The target was a ferredoxin from Carnobacteriaceae.

Target sequence: MYYTKVNQDNCIACGLCQIISPNLFDYTSEGIAFSKMDLNAGKVPIPEERFGAFLDAYRKCPTGAILRSDRPFPPSEQRS

Starting binder sequence: SRRRLIRELREIFIAIFKQGKKDGFDPKEVRSYKASIVEALGTKRGEIPASYYRHEKDYALSALDEIEKMNLSPKIKRKIRKIRERIERLRNQ

In silico complex, binder last:
């Protein structure tokens, strides 16, 4: 069971992950990727039917910005 | 270095995304141009079939030709020229 989120500071806005795994990734108004299942929180497990596409996007991310964890990611501190 | 390359690509790709939309480029084609550049530069990747190596440089140079049709700022155009030079060197080993 895996969780994912994008480290958006490392994302170069190439769009590759959205092409490979359109059901998991989308992009901001600037083209920066995020996991759309949970608004990039990393709290929703990746559905089994999406594992193949997820792994392909994960491996091919040019900066390693797509993170993978066997546990939910910790909460991010929010401002406003 | 790889960190500097990443920062440069991020700046270029954000600019291309925004300007391509203003200039009426197909978003799917713009993503393909960016992917071709990434493939040629050999950043972190999964396994690449040998046949891809013969064509990656030509695809990236063609993508840069299309990108240069956009109304990009002189600063971004200068950064793109540096990326083109880096890709051209990949074949001079």
């Amino acid at each position: 069971m895996y969780y994912t989120k994008v480290n958006q500071d490392n994302c170069i806005a190439c769009g590759l992950c959205q092409i490979i795994s359109p059901n998991l990734f989308d992009y901001t108004s600037e083209g920066i990727a995020f996991s759309k299942m949970d608004l990039n929180a990393g709290k929703v497990p990746i559905p089994e039917e999406r594992f193949g596409a997820f792994l392909d996007a994960y491996r091919k991310c040019p900066t390693g910005a797509i993170l993978r964890s066997d546990r939910p990611f910790p909460p991010s501190e929010q401002r406003s | 270095s790889r960190r500097r390359l990443i920062r440069e690509l991020r700046e270029i790709f954000i600019a291309i995304f925004k300007q391509g939309k203003k200039d009426g480029f197909d978003p799917k084609e713009v993503r393909s141009y960016k992917a071709s550049i990434v493939e040629a530069l050999g950043t972190k990747r999964g396994e690449i079939p040998a046949s891809y190596y013969r064509h990656e440089k030509d695809y990236a140079l063609s993508a840069l030709d299309e990108i240069e049709k956009m109304n990009l700022s002189p600063k971004i155009k200068r950064k793109i020229r540096k990326i083109r030079e880096r890709i051209e060197r990949l074949r001079n080993q």

Every structure described here, and every gain, loss or lack of change in binding, was estimated by computation rather than measured.

## Arginine at position 44

Arginine in place of the binder's Lys44 was compared with the starting design, the first reference, and its predicted binding was judged about equivalent. Arg44, in a loop, lay against the target's Lys60. The starting design could not be placed reliably on the target, so there were no earlier contacts to compare. Lys44 was retained.

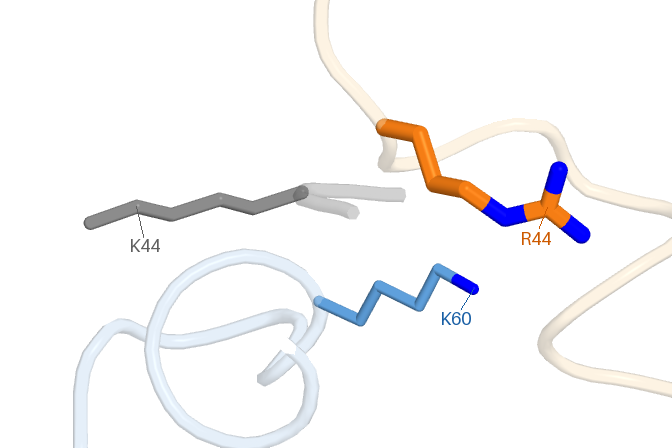
Arginine (orange) in place of Lys44 (gray) near target Lys60 (blue), with the old binder overlaid on the new pose. Throughout, dashed lines are the polar contacts of just the one model drawn; some don't hold up in repeat predictions, and the text doesn't count them.

## Leucine at position 6

Leucine in place of Ile6 was predicted to make the binder more potent. The complex now had a well-defined arrangement, with Leu6, in the first helix, resting against the target's Ile12 and Thr63. Leucine branches farther from the backbone than isoleucine, which may have suited both the helix and this patch. The variant became the reference.

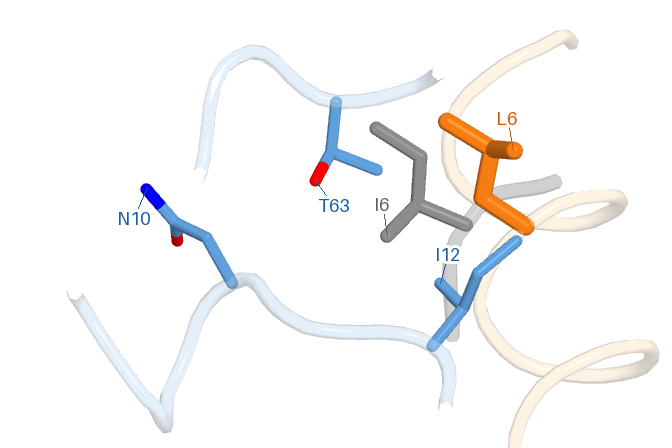
Leucine in place of Ile6, with target Asn10, Ile12 and Thr63.

## Arginines at positions 18 and 38

A variant with arginine in place of both Lys18 and Val38 was expected, if tested, to fall far behind the reference. Lys18, in the first helix, had formed a salt bridge with the target's Glu30, and Val38, in the second, had touched its Pro62. The variant had no reliable binding geometry. Replacing a small nonpolar contact with a long charged side chain may have been costly, but neither mutation was examined alone.

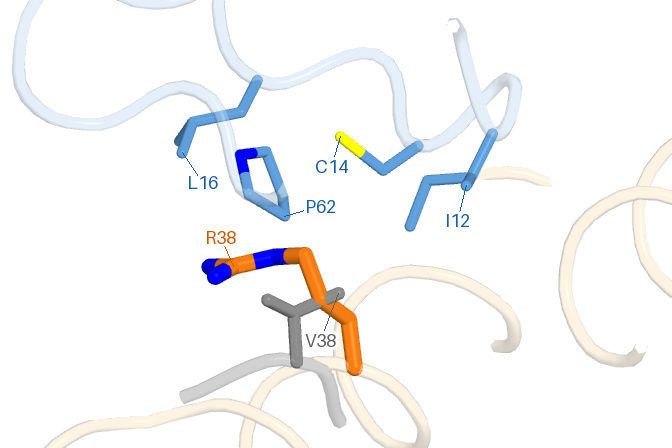
Arginine in place of Val38, with target Ile12, Cys14, Leu16 and Pro62.

## Tryptophan at position 10

With tryptophan in place of Arg10, modelled binding was judged far worse than that of the reference. From the first helix, Arg10 had hydrogen-bonded to the target's backbone at Gln8 and Cys11 while lying against Ile12. A rigid indole probably could not reproduce the reach and multiple hydrogen-bond donors of arginine, and no dependable complex emerged.

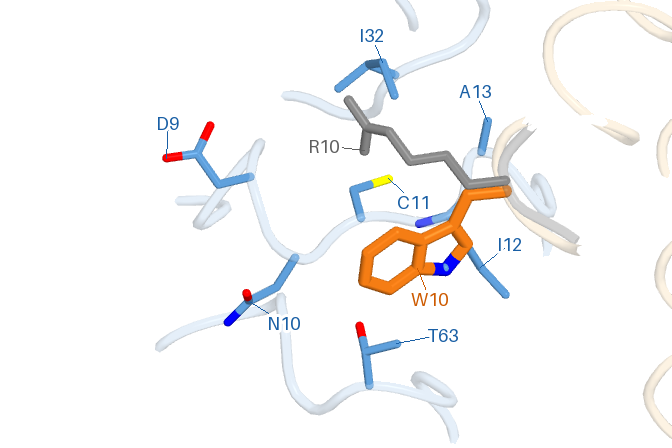
Tryptophan in place of Arg10, overlaid on the reference pose near target Asp9, Cys11 and Ile12.

## Valine at position 34

Valine in place of Lys34 rendered the binder less potent in the prediction. Valine preserved this second-helix contact with the target's Cys14, but its side chain could not supply lysine's hydrogen bond to the backbone of Ala13, a likely reason for the decline. The binder's Phe17 also lost contact with target Ser29.

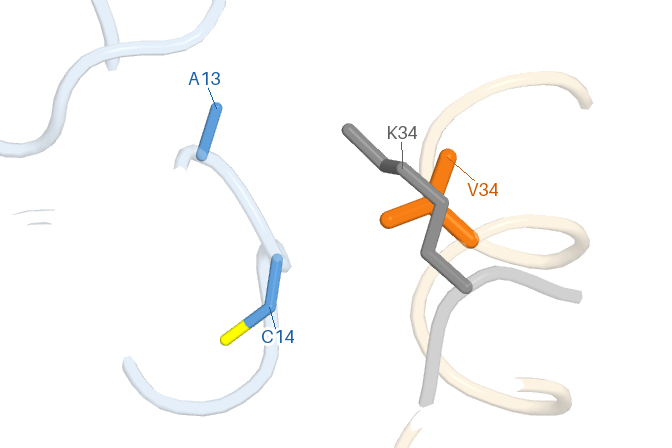
Valine in place of Lys34, with target Ala13 and Cys14.

## Lysine at position 14

Lysine in place of Ile14 was expected to leave the binder far behind the reference. Ile14, in the first helix, had only grazed the target's Ala13, Glu30 and Ile32, yet the variant could not be positioned with confidence. Such light contacts did not explain so large a loss, although partly burying a charge may have contributed.

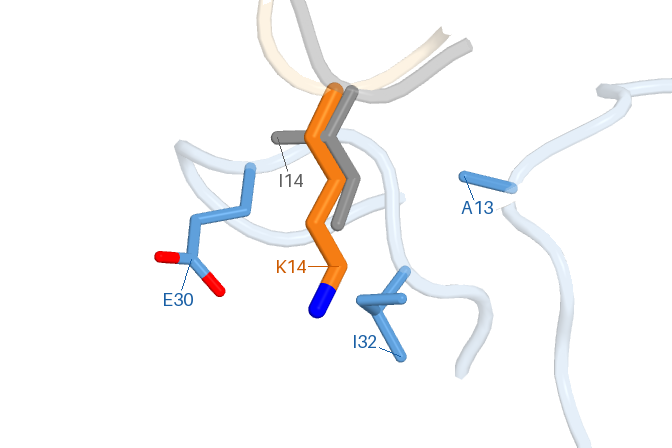
Lysine in place of Ile14, overlaid on the reference pose near target Ala13, Glu30 and Ile32.

## Phenylalanine at position 31

Phenylalanine in place of Arg31 was weighed against the reference, and its computed binding was judged better. Arg31, in the second helix, had touched the target's Gly15, Gln18 and Tyr27 and hydrogen-bonded to Gln18. Phe31 gave up Gln18, kept the other contacts and added target Cys14 and Gly31, while the binder's Ile14 settled against target Ile32. Glycines leave backbone exposed for a flat ring to cover, and this packing apparently outweighed the lost hydrogen bond. Phe31 joined Leu6 in the reference.

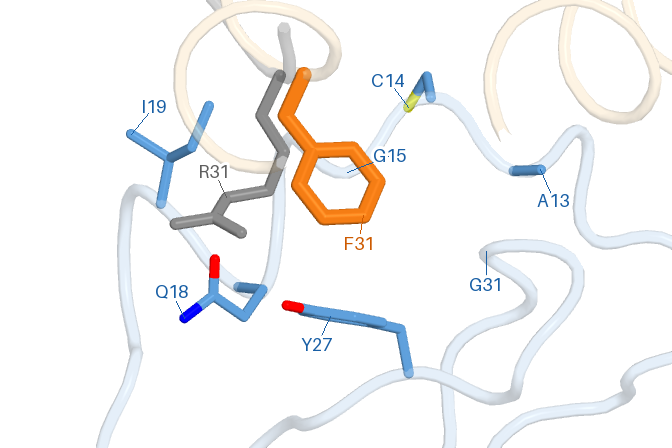
Phenylalanine in place of Arg31, with target Cys14, Gly15, Gln18, Tyr27 and Gly31.

## Tyrosine at position 17

Tyrosine in place of Phe17 was predicted to lower the binder's potency. Either ring reached from the first helix to the target's Tyr27, Ser29, Glu30 and Gly31. Elsewhere, target Cys14 gained contact with the binder's Val38 and lost it with Phe31. The added hydroxyl may have been shielded from water without finding a partner, but the contacts did not establish a cause.

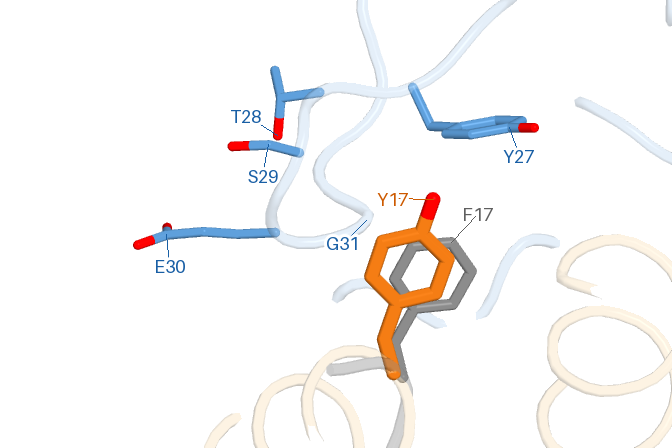
Tyrosine in place of Phe17, with target residues Tyr27 through Gly31.

## Methionine at position 10

If tested, methionine in place of Arg10 was expected to trail the reference by a wide margin. No trustworthy placement on the target was found. Methionine is long and flexible like arginine, but its side chain could not donate hydrogen bonds to the backbone of target Gln8 and Cys11, which suggested that length alone was insufficient.

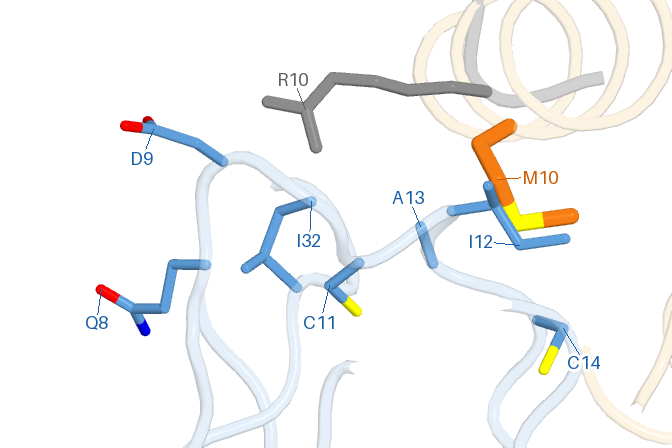
Methionine in place of Arg10, overlaid on the reference pose near target Gln8, Cys11 and Ile12.

## Tryptophan at position 13

The variant with tryptophan in place of Phe13 was judged worse than the reference in predicted binding. This first-helix position still met the target's Ile12, Ala13 and Cys14, but the binder's Leu6 parted from Ile12, and its Phe31 from Cys14. The larger ring may have kept its own contacts at the expense of others.

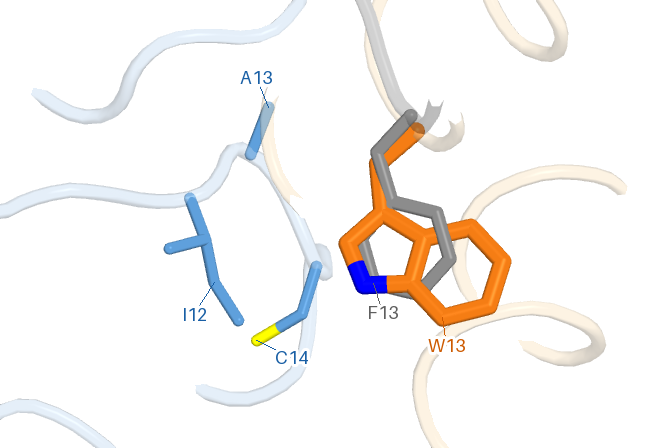
Tryptophan in place of Phe13, with target Ile12, Ala13 and Cys14.

## Isoleucine at position 6 and lysine at position 14

Isoleucine in place of Leu6, together with lysine in place of Ile14, made the modelled binder far less potent. Position 6 kept target Thr63 but lost Ile12, and position 14 kept target Ile32 but lost Glu30. The binder's Phe31 also left target Cys14. A new hydrogen bond from Arg10 to the backbone of target Asp9, and contact between Ala35 and target Leu16, did not compensate. Both introduced residues had been disfavored in single comparisons, so both plausibly contributed.

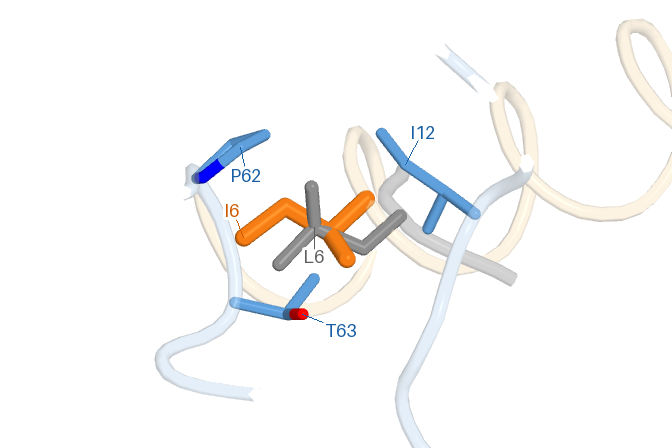
Isoleucine in place of Leu6, with target Ile12, Pro62 and Thr63.

## Lysine at position 17

Lysine in place of Phe17 was expected to come out far behind the reference. The ring had covered the target's Tyr27 and Ser29 through Gly31, and without it the binding geometry became uncertain. A slender charged side chain probably could not replace that broad surface, even with the target's acidic Glu30 nearby.

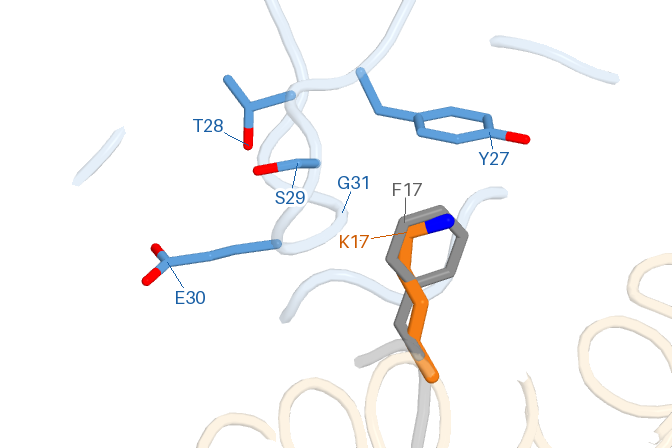
Lysine in place of Phe17, with target residues Tyr27 through Gly31.

## Leucine at position 43

With leucine in place of Thr43, predicted binding was judged better than that of the reference. Either loop residue merely brushed the target's Pro62. The binder's Lys44 gained contact with target Leu16, while its Leu9 and Val38 lost contact with target Ile12 and Pro62, respectively. These shifts gave no clear explanation for the gain. Leu43 was carried forward.

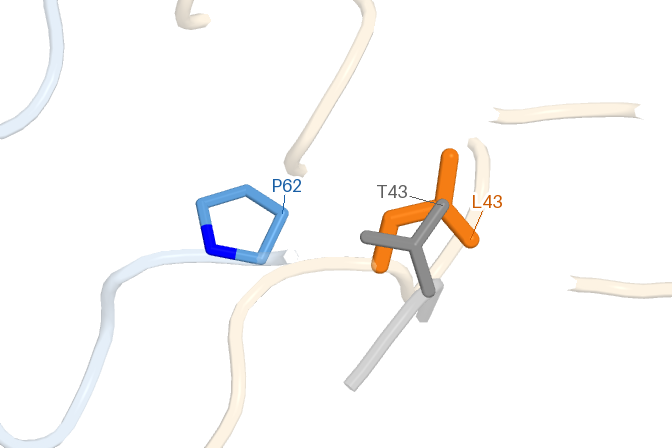
Leucine in place of Thr43, with target Pro62.

## Valine at position 10

Valine in place of Arg10 was computed to leave the binder less potent than the new reference. Val10 still touched the target's Ile12, and the binder's Phe31 gained contact with target Gln18, but the hydrogen bonds to Gln8 and Cys11 were gone. As with tryptophan and methionine, a hydrophobic side chain seemed an inadequate substitute.

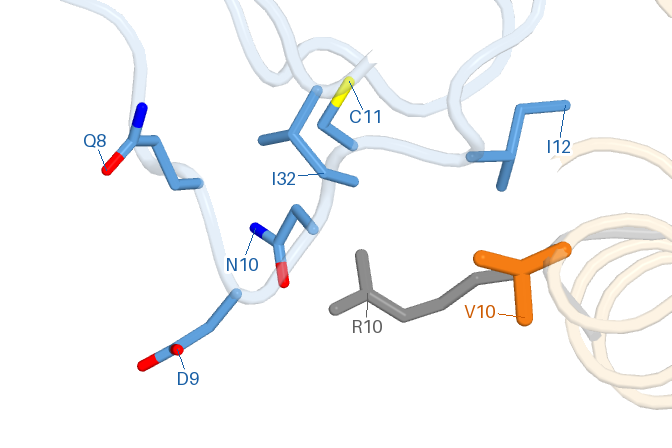
Valine in place of Arg10, with target Gln8, Cys11 and Ile12.

## Phenylalanine at position 43

In a test, phenylalanine in place of Leu43 was expected to finish behind the reference. The ring made fuller contact with the target's Pro62, but the binder's Arg2 lost its hydrogen bond to that residue's backbone. Lys18 and Lys44 also lost their packing against target Glu30 and Leu16, respectively. The added bulk may have displaced the binder from these other contacts.

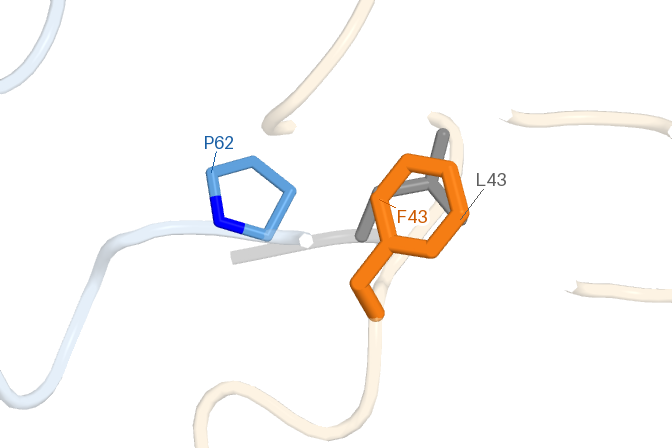
Phenylalanine in place of Leu43, with target Pro62.

## Glutamine at position 34 and valine at position 44

A variant with glutamine in place of Lys34 and valine in place of Lys44 was judged better than the reference in modelled binding. Gln34 preserved the hydrogen bond to the backbone of target Ala13 and the contact with Cys14. Val44 still lay against target Leu16 and Lys60, but no longer put a positive charge beside that lysine. The binder's Pro27, Phe31 and Val38 gained contacts with target Tyr27, Gln18 and Pro62, respectively. Relief of charge repulsion was a plausible explanation, although the two mutations were not separated. Both were kept.

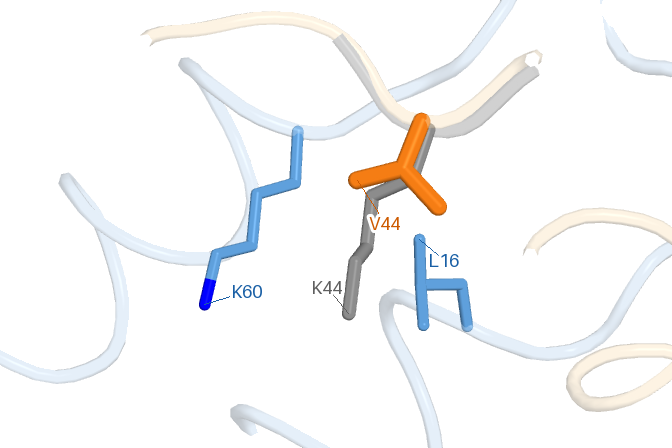
Valine in place of Lys44, with target Leu16 and Lys60.

## The resulting design

This last variant was the best overall, and its predicted binding was far better than that of the starting design, from which it differed by Leu6, Phe31, Gln34, Leu43 and Val44.

Final binder sequence: SRRRLLRELREIFIAIFKQGKKDGFDPKEVFSYQASIVEALGLVRGEIPASYYRHEKDYALSALDEIEKMNLSPKIKRKIRKIRERIERLRNQ

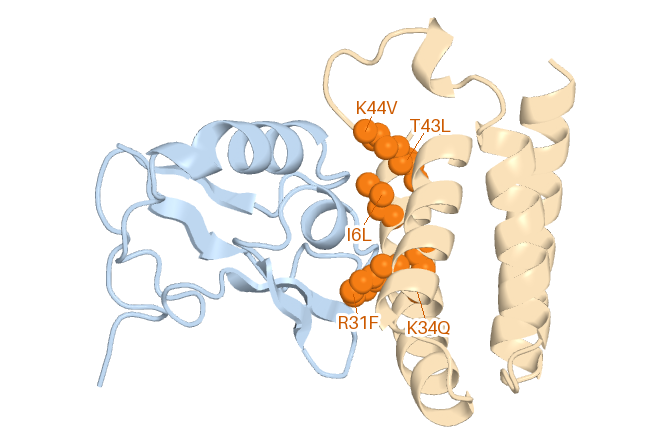
The final complex, with the target pale blue, the binder pale orange and the side chains that differ from the start as orange spheres.

The predictions favored an interface carried by two helices and a loop. In the first helix, they preferred leucine at position 6 against target Ile12 and Thr63, arginine at 10 to hydrogen-bond with the target backbone, nonpolar isoleucine at 14, and phenylalanine at 13 and 17. In the second, they preferred phenylalanine at 31 over the target's glycines and Tyr27, and a hydrogen-bond donor at 34 for the backbone of Ala13. In the loop, they favored leucine at 43 and, less certainly, an uncharged residue at 44 beside target Lys60.

The final model also included a salt bridge from Lys18 to target Glu30 and packing of Val38 against target Cys14 and Pro62. The binder's Arg2, Arg45 and Ile48 engaged the target between Lys60 and Pro62 but were never varied.

The predictions disfavored hydrophobic replacements for Arg10, lysine at 14 or 17, valine at 34, and paired arginines at 18 and 38. They also disfavored added bulk at 13, 17 and 43, where larger side chains kept their local contacts while others were lost.